Reshaping a nanobody against an IS110-like transposase domain

The target, the N-terminal domain of an IS110-like transposase from environmental metagenomes, is: MYYIGIDVSKKDLSVFDGKKDLKFINKEGLKSFKKYLKKKVNFSDLVITFEPTGVYSLYLKEFCAKNSIKAYIVNPKKSHNFTRALGKRSKTDKIDARILYQFHKLIDLKVSSSR

The starting nanobody is: QVQLQESGGGLVQAGGSLRLSCAASGGTFGLKSMAWFRQAPGKAREFAAGIRVGTGSTDYEDSVKGRFTISRDNAKNTMYLQMNSLKPEDTAVYYCAALFVEYEPGTPIPYIDVYWGKGTQVTVSS

Predicted complex (target, then binder):
Amino acid sequence: MYYIGIDVSKKDLSVFDGKKDLKFINKEGLKSFKKYLKKKVNFSDLVITFEPTGVYSLYLKEFCAKNSIKAYIVNPKKSHNFTRALGKRSKTDKIDARILYQFHKLIDLKVSSSR
Amino acid sequence: QVQLQESGGGLVQAGGSLRLSCAASGGTFGLKSMAWFRQAPGKAREFAAGIRVGTGSTDYEDSVKGRFTISRDNAKNTMYLQMNSLKPEDTAVYYCAALFVEYEPGTPIPYIDVYWGKGTQVTVSS
């Protein structure tokens, strides 16, 4: 399994792919993001984790659905102790792409092959 | 809702050892994983080590591999972090995290619910 964390903003997708931090323009940059992903991994082995940002995360959700990419969403209602105040969170409270990547990696039981 | 209580932090000389504990109580049904994250002053919180409840498999950040060992006592719902060969760059507040997965009806996209402890300070002097 190949895990990617994405922090979604109005302008950007801030991506952590396990080694590098990358940025793509939200919506318009999804074609470039797709090309990047195809060079890296078969989409059947890809899982993307993001935190919802209202309407701005819709493009990424549709992208994952259209390309049959598994996705997980960090639940903002359950994250209220850390990321409760969407849009006005301090940067120290933000769940960044590196943390989102690691969260999914920790919940996937098939990661046992990650030895 | 789950409650997390960390303990075991403190001041230690470089090269020394500490053992952190995180006890989980009050709603542990469905717990998938527990992890330690750490945050140095002025820096973003970063992953240190994690353990999956079902399989017991572990994952480590490269900077702590071979020095830190995460373990869990299933009967007590308590996670431990044995920290050996400590370095000044290990100085941080260490946070316990507990991860659950829930599914909304009618959607194939599961949610990750994350609960954090209050943190415990680890200070490594040179």

Numbering runs sequentially along each chain, not by an antibody scheme. At the starting site, the nanobody's CDR3 loop makes backbone hydrogen bonds to target Ile73 and Asn75, along a strand, while CDR3 and framework side chains cover a helical patch around target Phe103, Leu106 and Ile107. Every structure and every effect on binding here is computed, not measured.

Each mutant is compared with the parent sequence, the best design so far. Mutated residues are always the nanobody's, and the partners they touch are the target's.

Val114, in CDR3, rests on target Phe103. Is predicted binding worse or better with Val114Trp? Worse. No reliable pose emerges, perhaps because this arrangement cannot accommodate so large a ring.

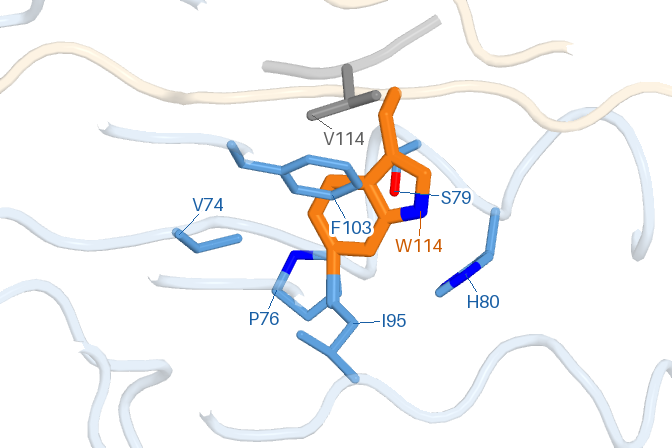
Val114Trp near target Val74, Ser79 and Phe103, with the old side chain gray, the new one orange and target residues blue. The close-ups each come from a single predicted structure, whose polar contacts are dashed; some don't hold up in repeat predictions, and the text doesn't count them.

Could Val114Thr, at the same Phe103 contact, weaken the modelled interaction? Yes, it likely does, and again the pose is uncertain. Threonine has valine's shape, but its hydroxyl may suit a greasy neighbor poorly.

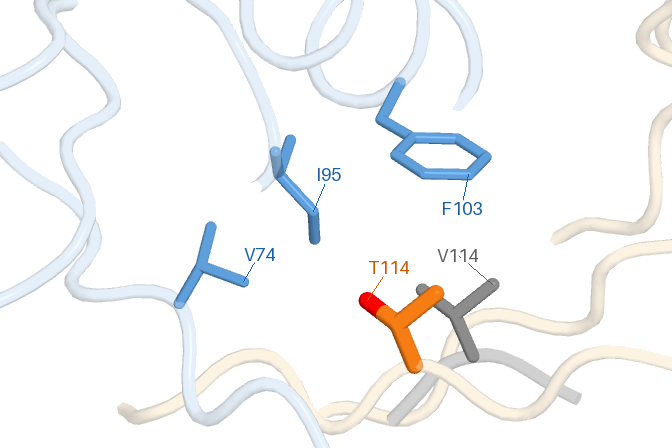
Val114Thr near target Val74, Ile95 and Phe103.

In CDR3, Leu99 covers the helical patch, Ile112 bridges strand and patch, and Asp113 hydrogen-bonds to target Asn75. Do Leu99Phe, Ile112Thr and Asp113Thr together reduce predicted affinity? Yes, they do. With no dependable pose and simultaneous changes, we cannot single out a cause.

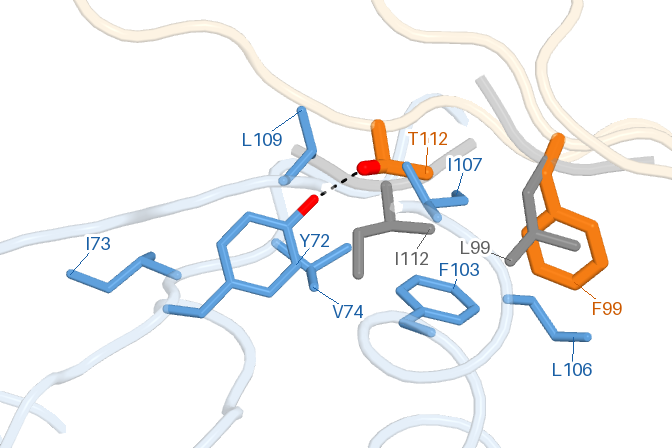
Ile112Thr and Leu99Phe near target Tyr72, Phe103 and Leu106.

Ile109, also in CDR3, leans on target Ile73. Is computed binding worse or better with Ile109Thr? Neither; it is about the same. Threonine keeps that contact and adds Tyr72, suggesting some tolerance for polarity here. We keep the starting sequence.

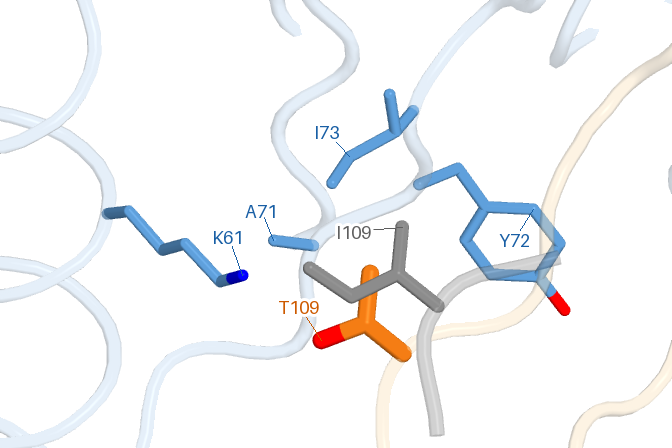
Ile109Thr near target Tyr72 and Ile73.

Pro110 touches target Tyr72 and bonds to Ile73's backbone; Ile112 reaches Tyr72, Val74, Phe103, His104 and Ile107; Val114 sits on Phe103. Could Pro110Gly, Ile112Val and Val114Trp together weaken the interaction? Unlikely; they are predicted to strengthen it, and this mutant becomes the parent sequence.

The pose shifts. Gly110 adds a backbone hydrogen bond to target Ala71, plausibly because glycine has the amide hydrogen that proline lacks. Val112 keeps its strand contacts but leaves the helix, and Trp114 meets Leu106. The tryptophan that hurt alone may now have room, though the credit belongs to the combination.

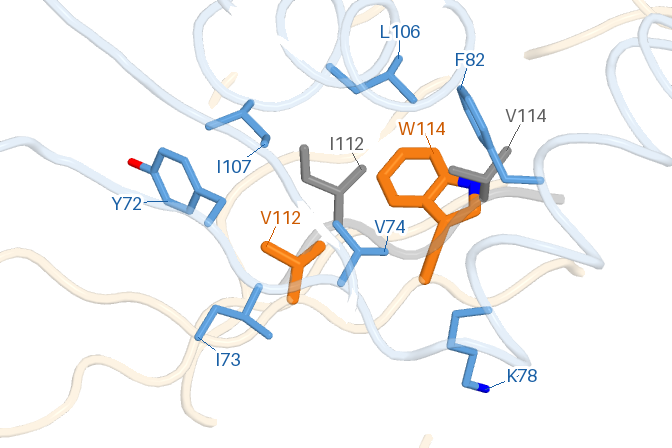
Ile112Val and Val114Trp near target Tyr72, Val74 and Leu106.

Val112 now touches target Tyr72 and Val74 and pairs with the backbone of Ile73 and Asn75. Does Val112Leu reduce predicted affinity? No, it leaves it roughly as is. Leucine reaches Phe103 and Ile107 but loses the Asn75 bond, possibly an even trade. Valine stays.

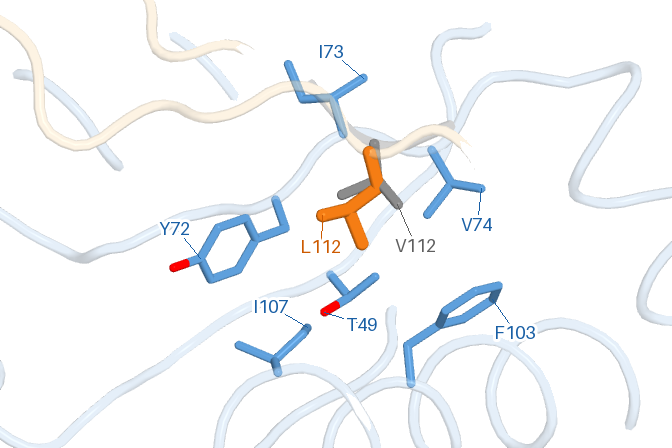
Val112Leu near target Val74, Phe103 and Ile107.

Along CDR3, Glu104 forms a salt bridge with target Lys61, Ile109 touches Lys61 and Ile73, and Trp114 touches Leu106. Is modelled binding worse or better with Glu104Asp, Ile109Pro and Trp114Val? Far worse. The pose moves: Asp104 has no lasting partner, Pro109 adds Ala71, and Val114 returns to Phe103. Aspartate may be too short for the bridge, but any of these mutations could contribute.

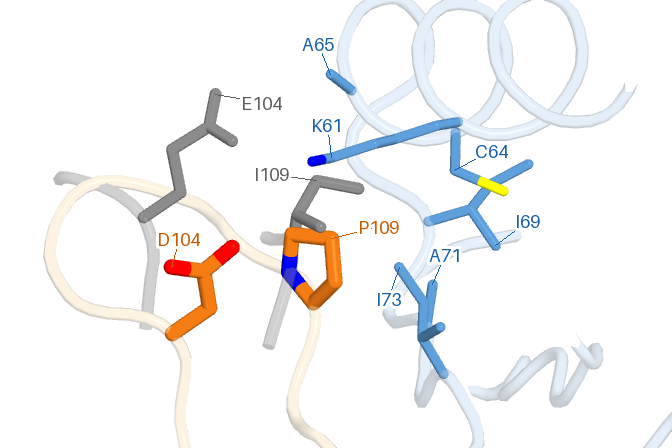
Ile109Pro and Glu104Asp near target Lys61, Ala71 and Ile73.

Ala97, at the base of CDR3, makes no consistent contact. Could Ala97Phe weaken the interaction? Unlikely; it should strengthen it, by the prediction, and we carry it forward. The ring reaches target Phe82 and Leu106, apparently filling empty hydrophobic space. Elsewhere, nanobody Asp113 gains a salt bridge to target Lys78, while nanobody Tyr103 lets go of Tyr72.

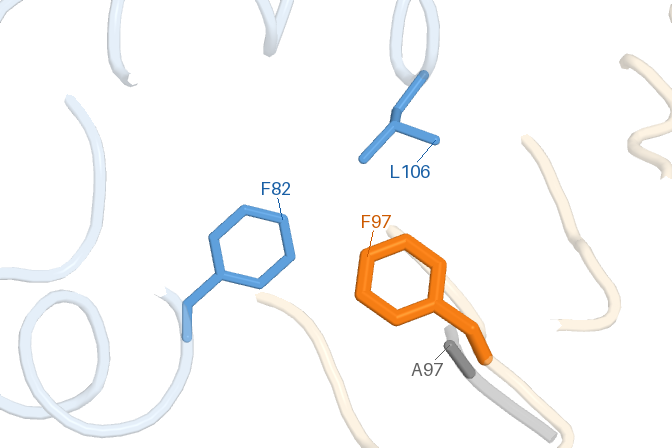
Ala97Phe near target Phe82 and Leu106.

In CDR1, Lys32 lies against target Ile107 and Ser33 hydrogen-bonds to Leu106's backbone; Phe97 touches Phe82 and Leu106. Do Lys32Pro, Ser33Asp and Phe97Trp reduce computed affinity? Yes, greatly. Both CDR1 positions lose contact, and Trp97 keeps only Leu106. Aspartate cannot donate a hydrogen bond as serine does, which may matter, although the effects are not separable.

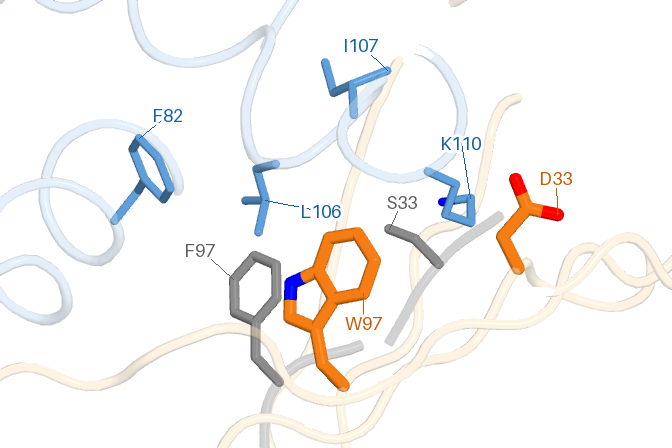
Phe97Trp and Ser33Asp near target Phe82, Leu106 and Ile107.

Asp59, in CDR2, only grazes target Leu109, Val111 and Ser112. Is predicted binding worse or better with Asp59Asn? Neither; it is essentially unchanged. Asparagine brushes the same loop, so the charge seems dispensable here. The parent sequence stands.

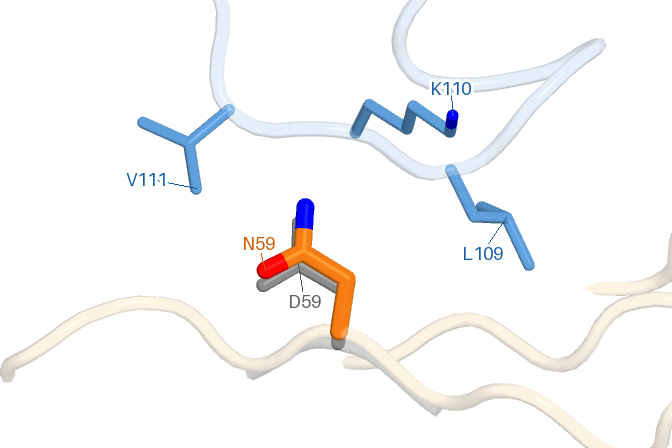
Asp59Asn near target Leu109, Lys110 and Val111.

Arg52, also in CDR2, hydrogen-bonds to the backbone of target Asp108. Could Arg52Leu weaken the interaction? Unlikely; it is expected to strengthen it, and this becomes the parent sequence. Leucine nestles against Asp108 and Leu109. A compact nonpolar side chain may fit better than a long charged one, even though nanobody Lys32 now sits near the like charge of target Lys70.

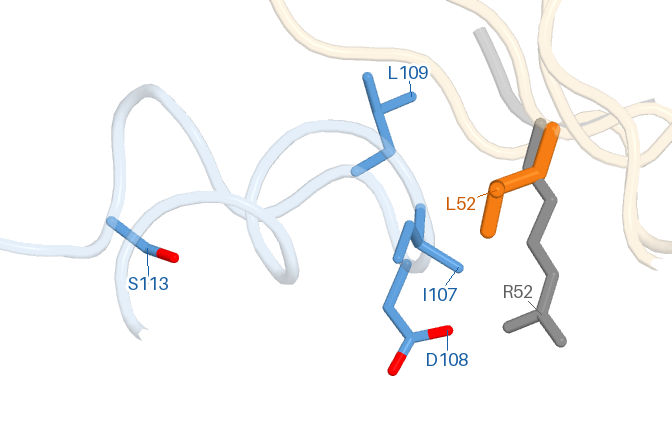
Arg52Leu near target Asp108 and Leu109.

In this new parent sequence, Asp59 touches target Leu109 and hydrogen-bonds to Val111 and Ser112. Does Asp59Trp reduce predicted affinity? Yes, it does. Tryptophan lies on Lys105 and Leu109 without those bonds, and nanobody Lys32 loses its salt bridge to target Asp108. This loop seems to prefer a small polar partner.

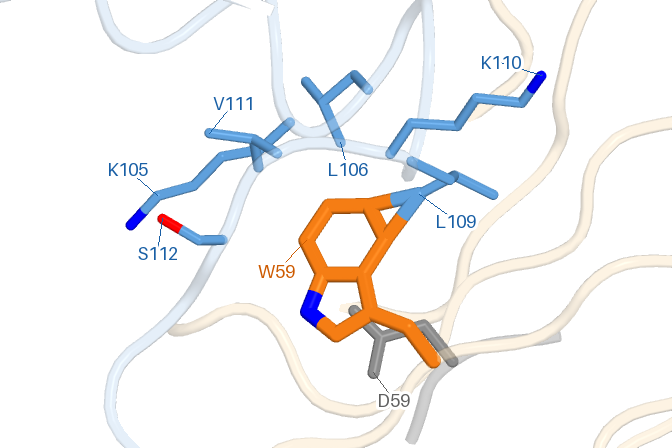
Asp59Trp near target Lys105, Leu109 and Ser112.

Trp114 by now spans target Val74, Asn75, Lys78, Ser79 and Phe103. Is modelled binding worse or better with Trp114Val alone? Worse. Valine retains only Lys78. The large ring apparently earns its place in this remodelled interface, although it did not in the starting one.

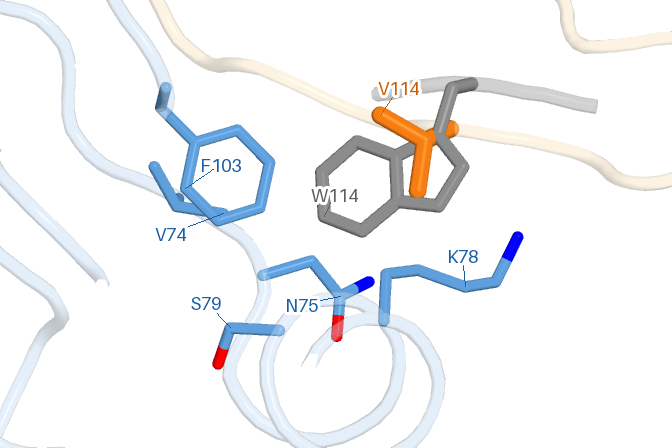
Trp114Val near target Val74, Lys78 and Phe103.

Phe97 currently rests on target Leu106. Could Phe97Leu weaken the predicted interaction? Yes, it likely does. Leucine touches Phe82 instead, suggesting that being hydrophobic is not enough without covering Leu106.

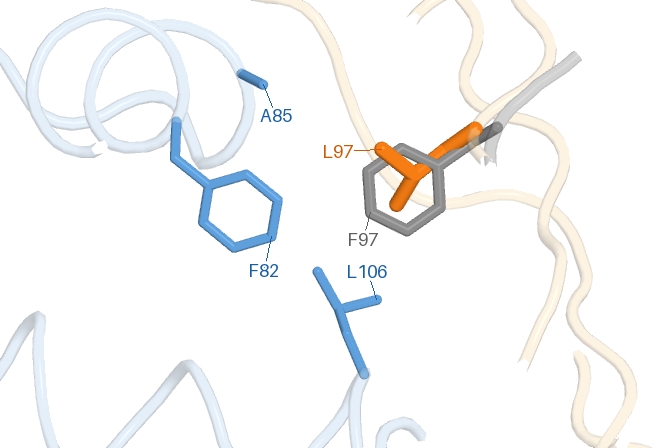
Phe97Leu near target Phe82 and Leu106.

Does Phe97Ser, at that same Leu106 contact, reduce computed affinity? Yes, it does. Serine has no stable partner, and nanobody Asp113 and Trp114 lose some of their hold around target Asn75 and Lys78. The phenylalanine may also brace the loop.

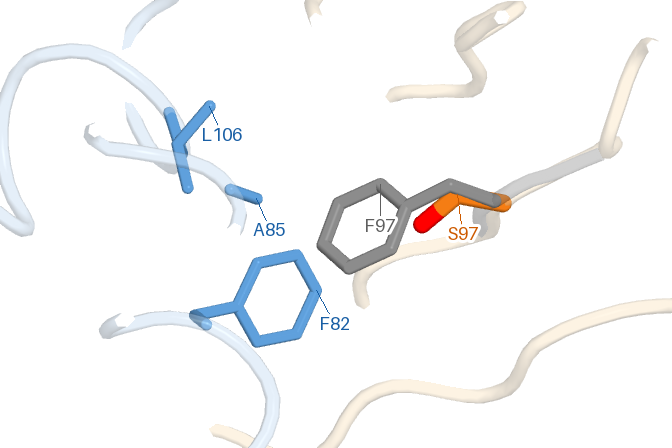
Phe97Ser near target Phe82, Ala85 and Leu106.

The best design is therefore the Arg52Leu mutant, which also carries Ala97Phe, Pro110Gly, Ile112Val and Val114Trp. Its interface is confidently modelled, and its predicted binding is far better than at the start.

Its sequence is: QVQLQESGGGLVQAGGSLRLSCAASGGTFGLKSMAWFRQAPGKAREFAAGILVGTGSTDYEDSVKGRFTISRDNAKNTMYLQMNSLKPEDTAVYYCFALFVEYEPGTPIGYVDWYWGKGTQVTVSS

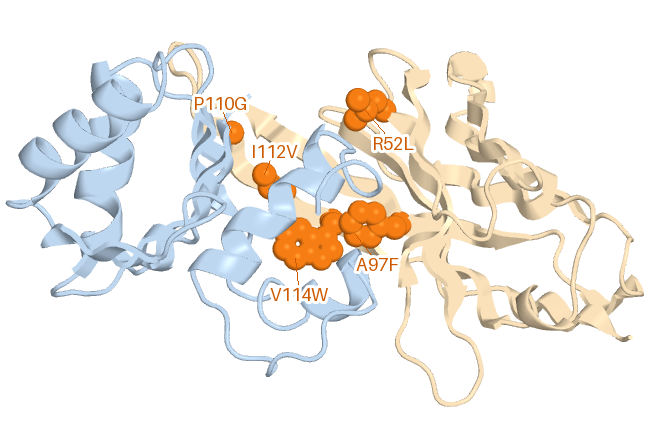
The final complex, with the target pale blue, the nanobody pale orange and side chains that differ from the start as orange spheres.

So what does this target want? The predictions favor backbone pairing from nanobody Gly110 and Val112 to target Ala71, Ile73 and Asn75, with valine or leucine at 112. They favor hydrophobic cover for the target's helical patch: phenylalanine at nanobody position 97 on Leu106, leucine at 99 and, given the accompanying loop changes, tryptophan at 114. In CDR2 they favor leucine at 52 against target Leu109 and a small polar residue at 59.

Nanobody Lys32, Ser33, Glu104 and Asp113 supply salt bridges and hydrogen bonds that seem worth keeping, though none was tested alone. The predictions discourage smaller side chains at 97, tryptophan at 59, and judging position 114 apart from its neighbors.